The target was large ribosomal subunit protein uL22 from Gammaproteobacteria, possibly a single domain of it. The site lay on its helices, where hydrophobic side chains sit among acidic and basic ones, and the binder was a nanobody (VHH). Every verdict on binding here was computed from predicted structures, and nothing was measured.

Target sequence: MIICASAKNIRMSGQKIVPVLNVIRNMHVEKAVDILTFSGKKSAFLIMKLLKSVISNAEHNNGIDIDNLFVYRTYVTNGSSLKRFKVRAKGRSNRMLKRSCHIYIELKEKQ

Starting nanobody sequence: EVQLVESGGGVVQPGGSLRLSCVASRIIFRLNAMAWYRQTPGNQRDWLATIAAFGGTRYADSVKGRFTVSRDNAKNTVYLQMNSLRPEDTALYYCRDVDSDYWGQGTLVTVSS

The predicted pose of the binder on its target:
């Protein structure tokens, strides 16, 4: 059984997210949570909160034993970029700016 | 609503030991990281130790080797074992649910001869 969750519109570059997702891929969720707790990175905290919510869902809504869950698949997609809304003015090259992303985590029950 | 209640504070001589407890009133306590802090009057709260949901721990350098954090998820309780206490450890000790940012009211520890 696969349990999916996402956190959308995270105001952080996917480049900061991907390394943390790579660390936890294929880990048991217990180890992944503890590693993320002590990572110290803002991205790890966000990912940890998402991971905990999907674990809680799996345990309480689906009756799944946490000992049998591992991080099966993780990925990031691009979200909208923060854009200047003003009519074209000088300094367009300075509008590169505030990136966002969507984070996806899939947990799988070990048979 | 999360409620955290610390206990176990008291007066102890230098070199002594105390064990603090923090009881949470949440059903899903075992998924939350829990931490201990302390505060002296006029100062910010100082982080002491964190215990992650599944047992990983970290300690501030000032207490490493003397303090041990542990948890009992069946009782929704986190503990702080404090050994080799010094007068500098005198403070109000708080537990914190790191994930939800709830704090207890604190328990006073006094280390004096």
């Amino acid at each position: 059984m696969i349990i999916c969750a996402s956190a959308k519109n995270i105001r952080m570059s996917g480049q900061k997210i991907v390394p943390v997702l790579n660390v936890i891929r294929n880990m048991h969720v217990e180890k992944a949570v503890d590693i993320l707790t002590f990572s110290g990175k803002k991205s790890a905290f966000l990912i940890m909160k998402l991971l905990k919510s999907v674990i809680s869902n799996a345990e309480h809504n689906n009756g799944i034993d946490i000992d049998n869950l591992f991080v099966y698949r993780t990925y990031v997609t691009n979200g909208s970029s923060l854009k200047r809304f003003k009519v074209r003015a000088k300094g367009r090259s300075n509008r590169m700016l505030k990136r966002s992303c969507h984070i996806y985590i899939e947990l799988k029950e070990k048979q | 609503e999360v409620q955290l209640v610390e206990s176990g504070g008291g007066v102890v001589q230098p070199g002594g030991s105390l064990r603090l407890s923090c009881v949470a009133s949440r059903i899903i306590f075992r998924l939350n990281a829990m931490a201990w802090y302390r505060q002296t009057p006029g100062n910010q709260r100082d982080w002491l130790a964190t215990i992650a949901a599944f047992g990983g721990t970290r300690y501030a350098d000032s207490v490493k080797g003397r303090f041990t954090v542990s948890r009992d998820n069946a009782k929704n309780t986190v503990y702080l074992q404090m050994n080799s206490l010094r007068p500098e450890d005198t403070a109000l000790y708080y537990c914190r649910d790191v994930d939800s940012d709830y704090w207890g009211q604190g328990t006073l520890v006094t280390v004096s001869s």

Residues are numbered sequentially along each chain, not by an antibody scheme. In the starting model, the nanobody's CDR2 lay against the target's Glu30, Val33, Asp34, Thr37, Phe38 and Ile66. From CDR1, Arg30 formed a salt bridge with target Glu59, and Leu31 touched target Lys52 and Ile55. CDR3 added a salt bridge from Asp99 to target Lys52. This design was the first baseline, and each variant was made from, and compared with, the best design up to that point.

The first variant, A52T/F54L, changed two CDR2 residues. Binder Ala52 had packed against target Asp34, Thr37 and Phe38, while binder Phe54 had rested on target Glu30, Val33, Asp34 and Ile66, with a backbone hydrogen bond to Asp34. Predicted affinity was far lower, and the variant could not be placed on the target with confidence. Threonine adds a branch where there had been only a methyl group, and leucine gives up a flat ring, so either change could have spoiled the fit.

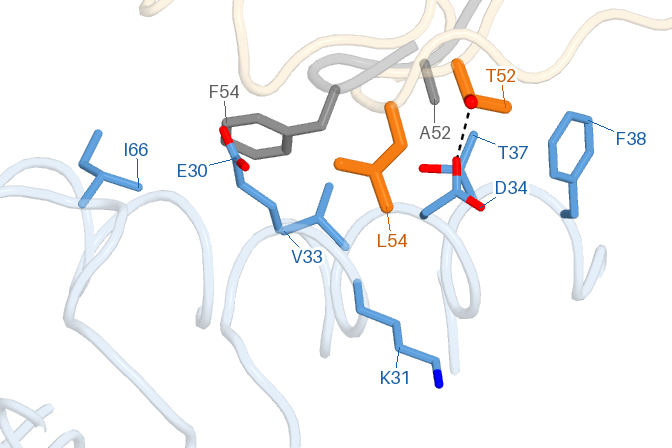
A52T/F54L beside target Glu30, Val33, Asp34, Thr37, Phe38 and Ile66, with old side chains in gray, new ones in orange and target residues in blue. In every panel, a dashed line is a polar contact in that particular model; the discussion ignores those that don't recur across predictions.

F54H altered only the binder ring that lay on target Glu30, Val33, Asp34 and Ile66. The calculation strongly disfavored it and yielded no reliable complex. Histidine is aromatic but smaller and more polar than phenylalanine, and it was probably a poor cover for the valine and isoleucine.

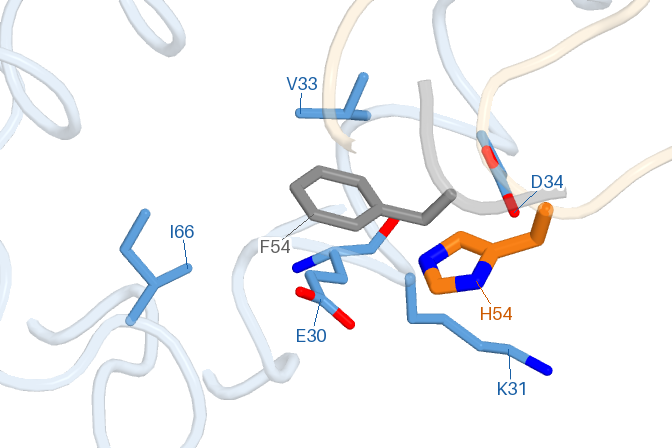
F54H with target Glu30, Lys31, Val33, Asp34 and Ile66.

With F54R, the same phenylalanine, in contact with two acidic and two hydrophobic target residues, gave way to a long, positively charged side chain. The predicted effect was strongly negative, and the binding mode became uncertain. Arginine could in principle pair with target Glu30 or Asp34, but the result suggested that nonpolar packing mattered more here than complementary charge.

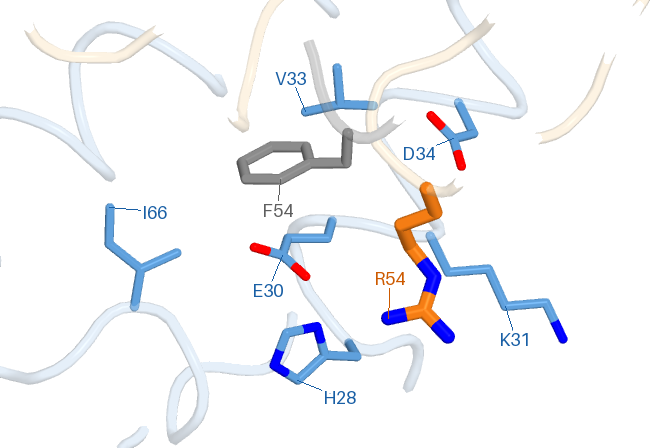
F54R near target His28, Glu30, Lys31, Val33, Asp34 and Ile66.

F54I put a branched aliphatic side chain in place of the ring that touched target Val33 and Ile66. This was computed to be highly unfavorable, with no dependable placement of the nanobody. Hydrophobicity alone therefore seemed insufficient, perhaps because isoleucine lacks the reach and flat face of phenylalanine.

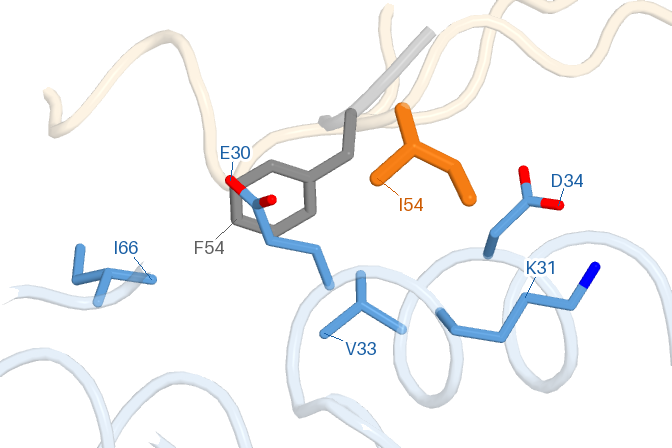
F54I with target Glu30, Lys31, Val33, Asp34 and Ile66.

Further along CDR2, R58K replaced an arginine that packed against target Phe38. Predicted affinity was essentially unchanged, and the baseline kept its arginine. Lysine made the same contact, plausibly because both residues offer a long aliphatic stem and a positive tip to the aromatic ring.

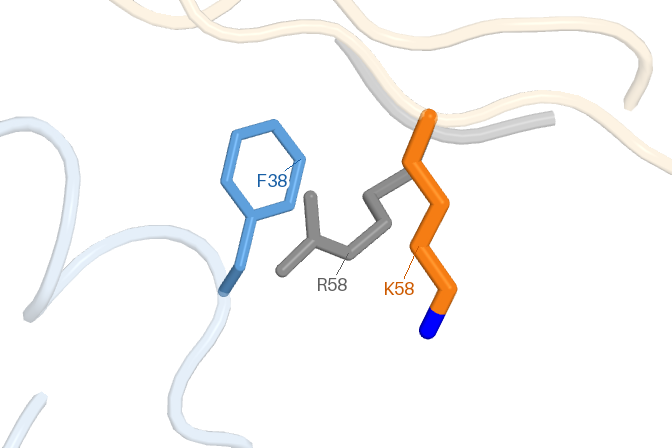
R58K beside target Phe38.

A52P introduced proline where the binder's alanine had met target Asp34, Thr37 and Phe38. The change was expected to reduce affinity sharply, and no trustworthy docked structure emerged. Proline adds bulk, removes the backbone NH and restricts the loop's shape, any of which might have disturbed this close approach to the helix.

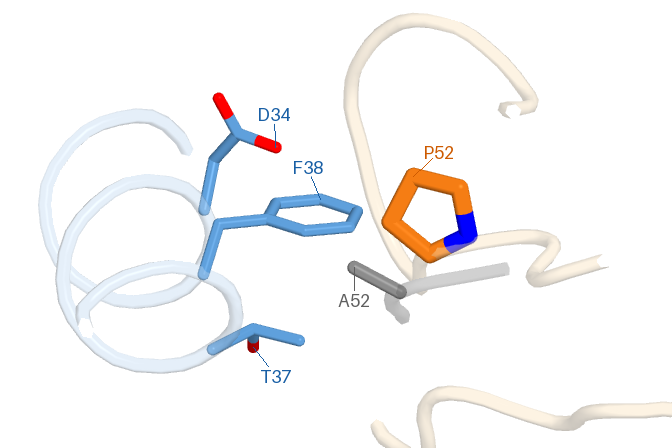
A52P facing target Asp34, Thr37 and Phe38.

A52L/F54L placed leucine at both binder positions, replacing the alanine next to target Thr37 and Phe38 and the ring next to target Val33 and Ile66. The pair was heavily disfavored by the calculation, which could not settle on a complex. Both positions stayed hydrophobic, so altered size or shape was the likely problem, though the two changes could not be separated.

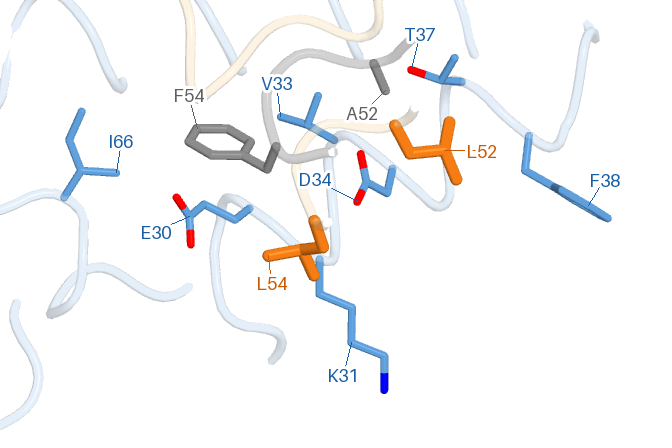
A52L/F54L among target Glu30, Lys31, Val33, Asp34, Thr37, Phe38 and Ile66.

A52Q exchanged the binder's methyl group against target Asp34, Thr37 and Phe38 for a longer, flexible amide. Predicted affinity was much lower, and the model offered no credible binding geometry. Glutamine can form hydrogen bonds, but there was probably no room for it between the loop and the helix.

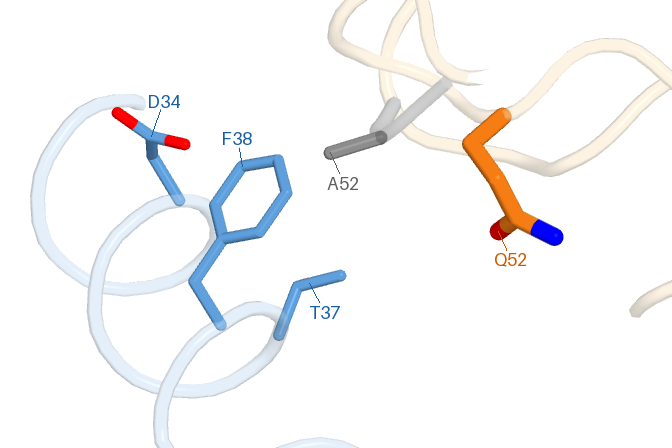
A52Q with target Asp34, Thr37 and Phe38.

In F54S, a small hydroxyl side chain took the place of the binder ring spanning target Glu30, Val33, Asp34 and Ile66. The predicted effect was large and negative, leaving the nanobody's position unresolved. Serine would leave most of that patch uncovered, consistent with a need for a broad nonpolar surface.

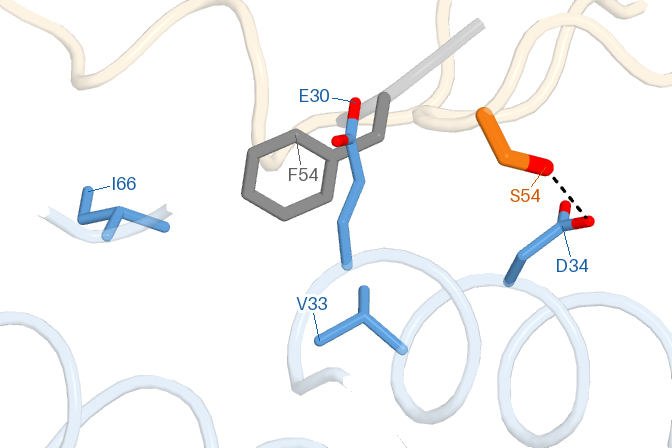
F54S near target Glu30, Val33, Asp34 and Ile66.

In CDR1, I28N replaced an isoleucine that only grazed target Ser56. The change was computed to be favorable, and this variant became the baseline. Asn28 made no persistent contact with the target, so the contacts did not explain the gain. A polar residue may simply have suited this peripheral position or the conformation of the loop.

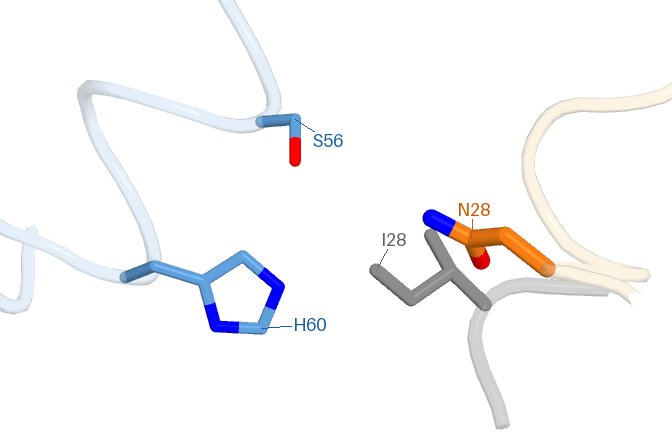
I28N near target Ser56 and His60.

L31I/R58K combined changes in CDR1 and CDR2. In the new baseline, binder Leu31 made a backbone hydrogen bond with target Lys52 and packed against Ser56, while binder Arg58 still lay on target Phe38. Predicted affinity was lower, and neither change was kept. Ile31 retained the hydrogen bond but packed against target Lys52 and Ile55 instead. Lys58 stayed on Phe38, and binder Ala53 gained a backbone hydrogen bond with target Asp34. Since R58K alone had been neutral on the earlier baseline, L31I was the likelier cause, perhaps because branching near the backbone shifted the packing of CDR1.

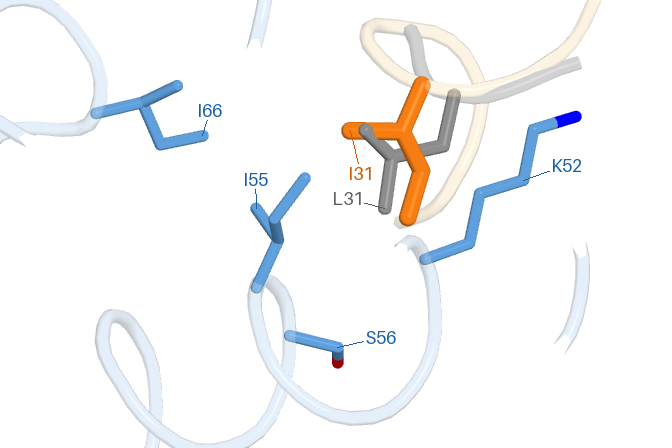
L31I with target Lys52, Ile55, Ser56 and Ile66.

G56D/T57M changed adjacent CDR2 residues. Binder Gly56 had formed a backbone hydrogen bond with target Asp34, and binder Thr57 had just brushed target Phe38. The calculation favored the pair, and both changes joined I28N in the baseline. Asp56 kept the hydrogen bond and added packing against target Asp34 and Phe38, whereas Met57 remained marginal. Binder Ala53 also gained a backbone hydrogen bond with Asp34, and Phe54 gained packing against it. Closer seating of the loop may have outweighed the repulsion expected between the two neighboring aspartates, but neither change was tested alone.

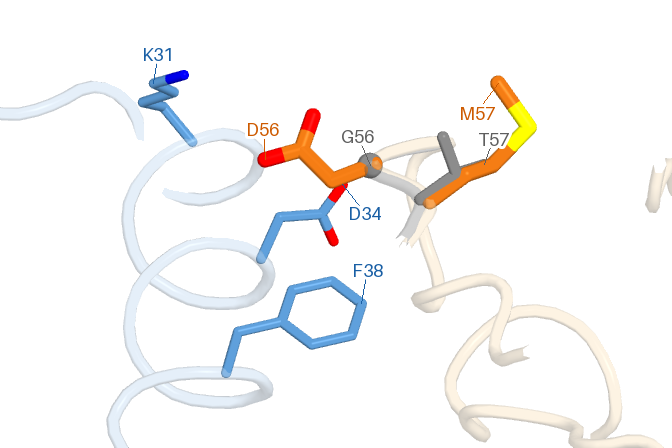
G56D/T57M beside target Lys31, Asp34 and Phe38.

A52M put a long, flexible, nonpolar side chain in place of the binder alanine touching target Asp34, Thr37 and Phe38. It was computed to be very unfavorable, and no convincing complex was obtained. With proline, glutamine and methionine each disfavored as single changes, lack of space was the simplest shared explanation.

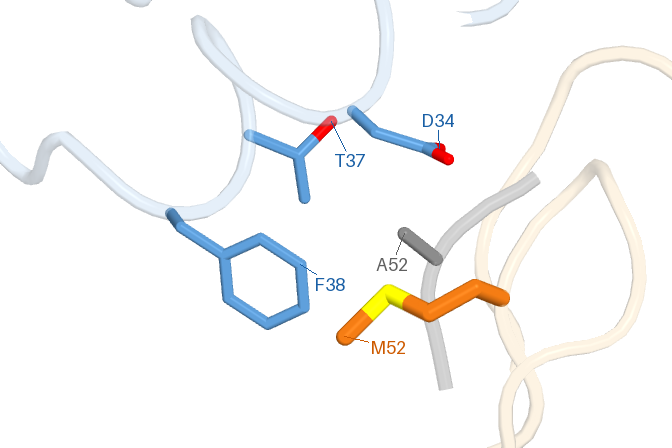
A52M facing target Asp34, Thr37 and Phe38.

F54W/D56G enlarged the binder ring on target Glu30, Val33, Asp34 and Ile66, and removed the aspartate side chain that packed against target Asp34 and Phe38. Together they were expected to reduce affinity greatly, so the baseline stood. Trp54 hydrogen-bonded to target Glu30 and packed against Glu30 and Val33, but lost the packing on Asp34 and Ile66. Gly56 no longer packed on Asp34 or Phe38, although both positions kept their backbone hydrogen bonds with Asp34. The larger ring may have fitted the patch poorly, and restoring glycine may have undone some of the earlier gain.

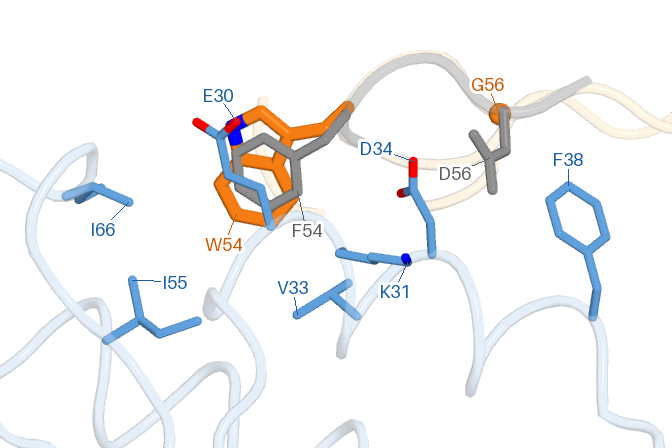
F54W/D56G among target Glu30, Lys31, Val33, Asp34, Phe38, Ile55 and Ile66.

N32R/S100D paired a change in CDR1 with one in CDR3. Binder Asn32 had touched target Lys52 only lightly, and binder Ser100 had no consistent partner. Predicted affinity was higher, and both changes were carried into the baseline. Asp100 formed a salt bridge with target Lys49, and binder Asp99 gained a backbone hydrogen bond with that lysine, while Arg32 still made only glancing contact with Lys52. A second acid facing this basic stretch of helix was a plausible reason for the gain, though a contribution from Arg32 could not be excluded.

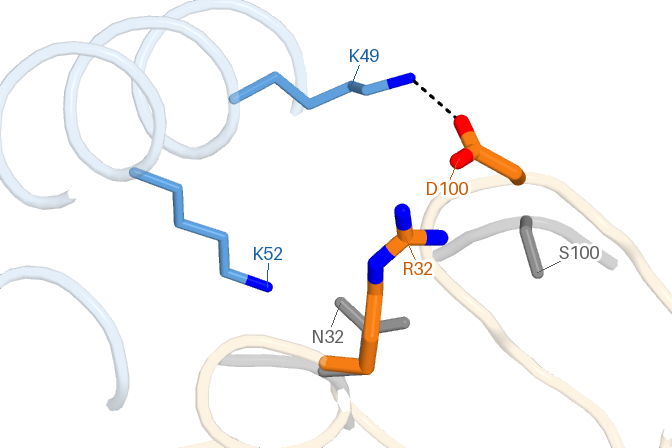
N32R/S100D near target Lys49 and Lys52.

L31W/A52N replaced the binder leucine that contacted target Lys52 and Ser56, along with the binder alanine against target Asp34, Thr37 and Phe38. The predicted effect was severely negative, with no well-defined complex, and the baseline was retained. Asparagine fitted the pattern of larger residues being disfavored at binder position 52, so the variant said little about tryptophan at position 31.

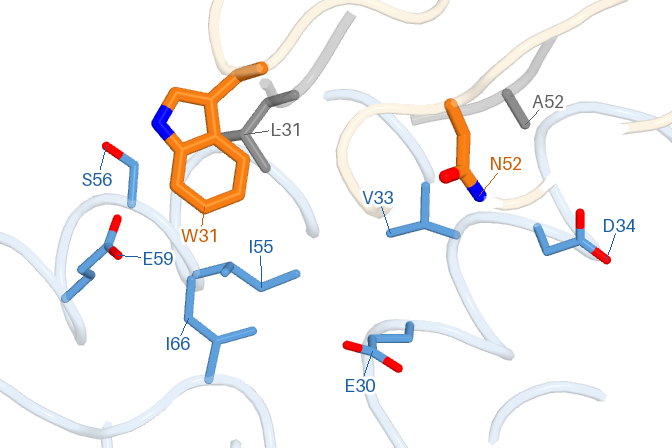
L31W/A52N with target Glu30, Val33, Asp34, Ile55, Ser56, Glu59 and Ile66.

The best design overall carried I28N/N32R/G56D/T57M/S100D. Its predicted affinity was far higher than that of the starting nanobody, although the modelled interface was only moderately confident. In this model, binder Asp56 also formed a salt bridge with target Lys31, which may have offset its closeness to target Asp34. The starting salt bridge between binder Arg30 and target Glu59 was no longer among the main contacts.

Final nanobody sequence: EVQLVESGGGVVQPGGSLRLSCVASRINFRLRAMAWYRQTPGNQRDWLATIAAFGDMRYADSVKGRFTVSRDNAKNTVYLQMNSLRPEDTALYYCRDVDDDYWGQGTLVTVSS

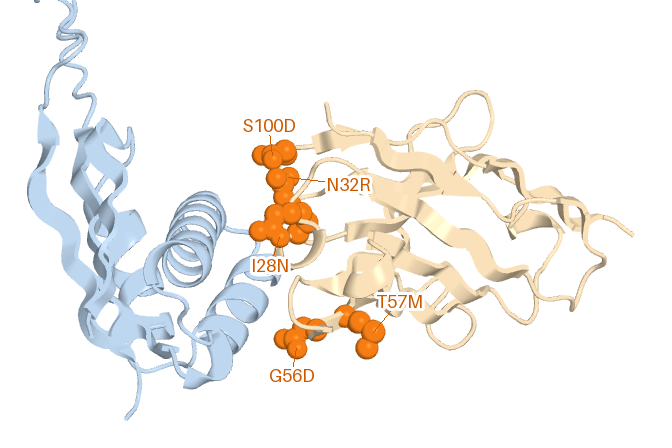
The whole final complex, with the target in pale blue, the binder in pale orange and the side chains that differ from the start as orange spheres.

Taken together, the predictions favored a binder that held CDR2 close to the target helix carrying Asp34 and Phe38. That meant a small alanine at binder position 52, phenylalanine at 54 over target Val33 and Ile66, and backbone hydrogen bonds from positions 54 to 56 with target Asp34. Target Phe38 was also covered by binder Thr50 and by a long basic residue at 58, where arginine and lysine served about equally. In CDR1, the predictions leaned toward leucine at 31 and preferred asparagine to isoleucine at 28. The favored design also set aspartates against target lysines, with Asp56 at Lys31, Asp99 at Lys52 and Asp100 at Lys49, although Asp56 and Asp100 each arrived with a second change. The changes to avoid, by these predictions, were any added bulk at binder position 52 and any replacement of Phe54, since every variant containing one was strongly disfavored.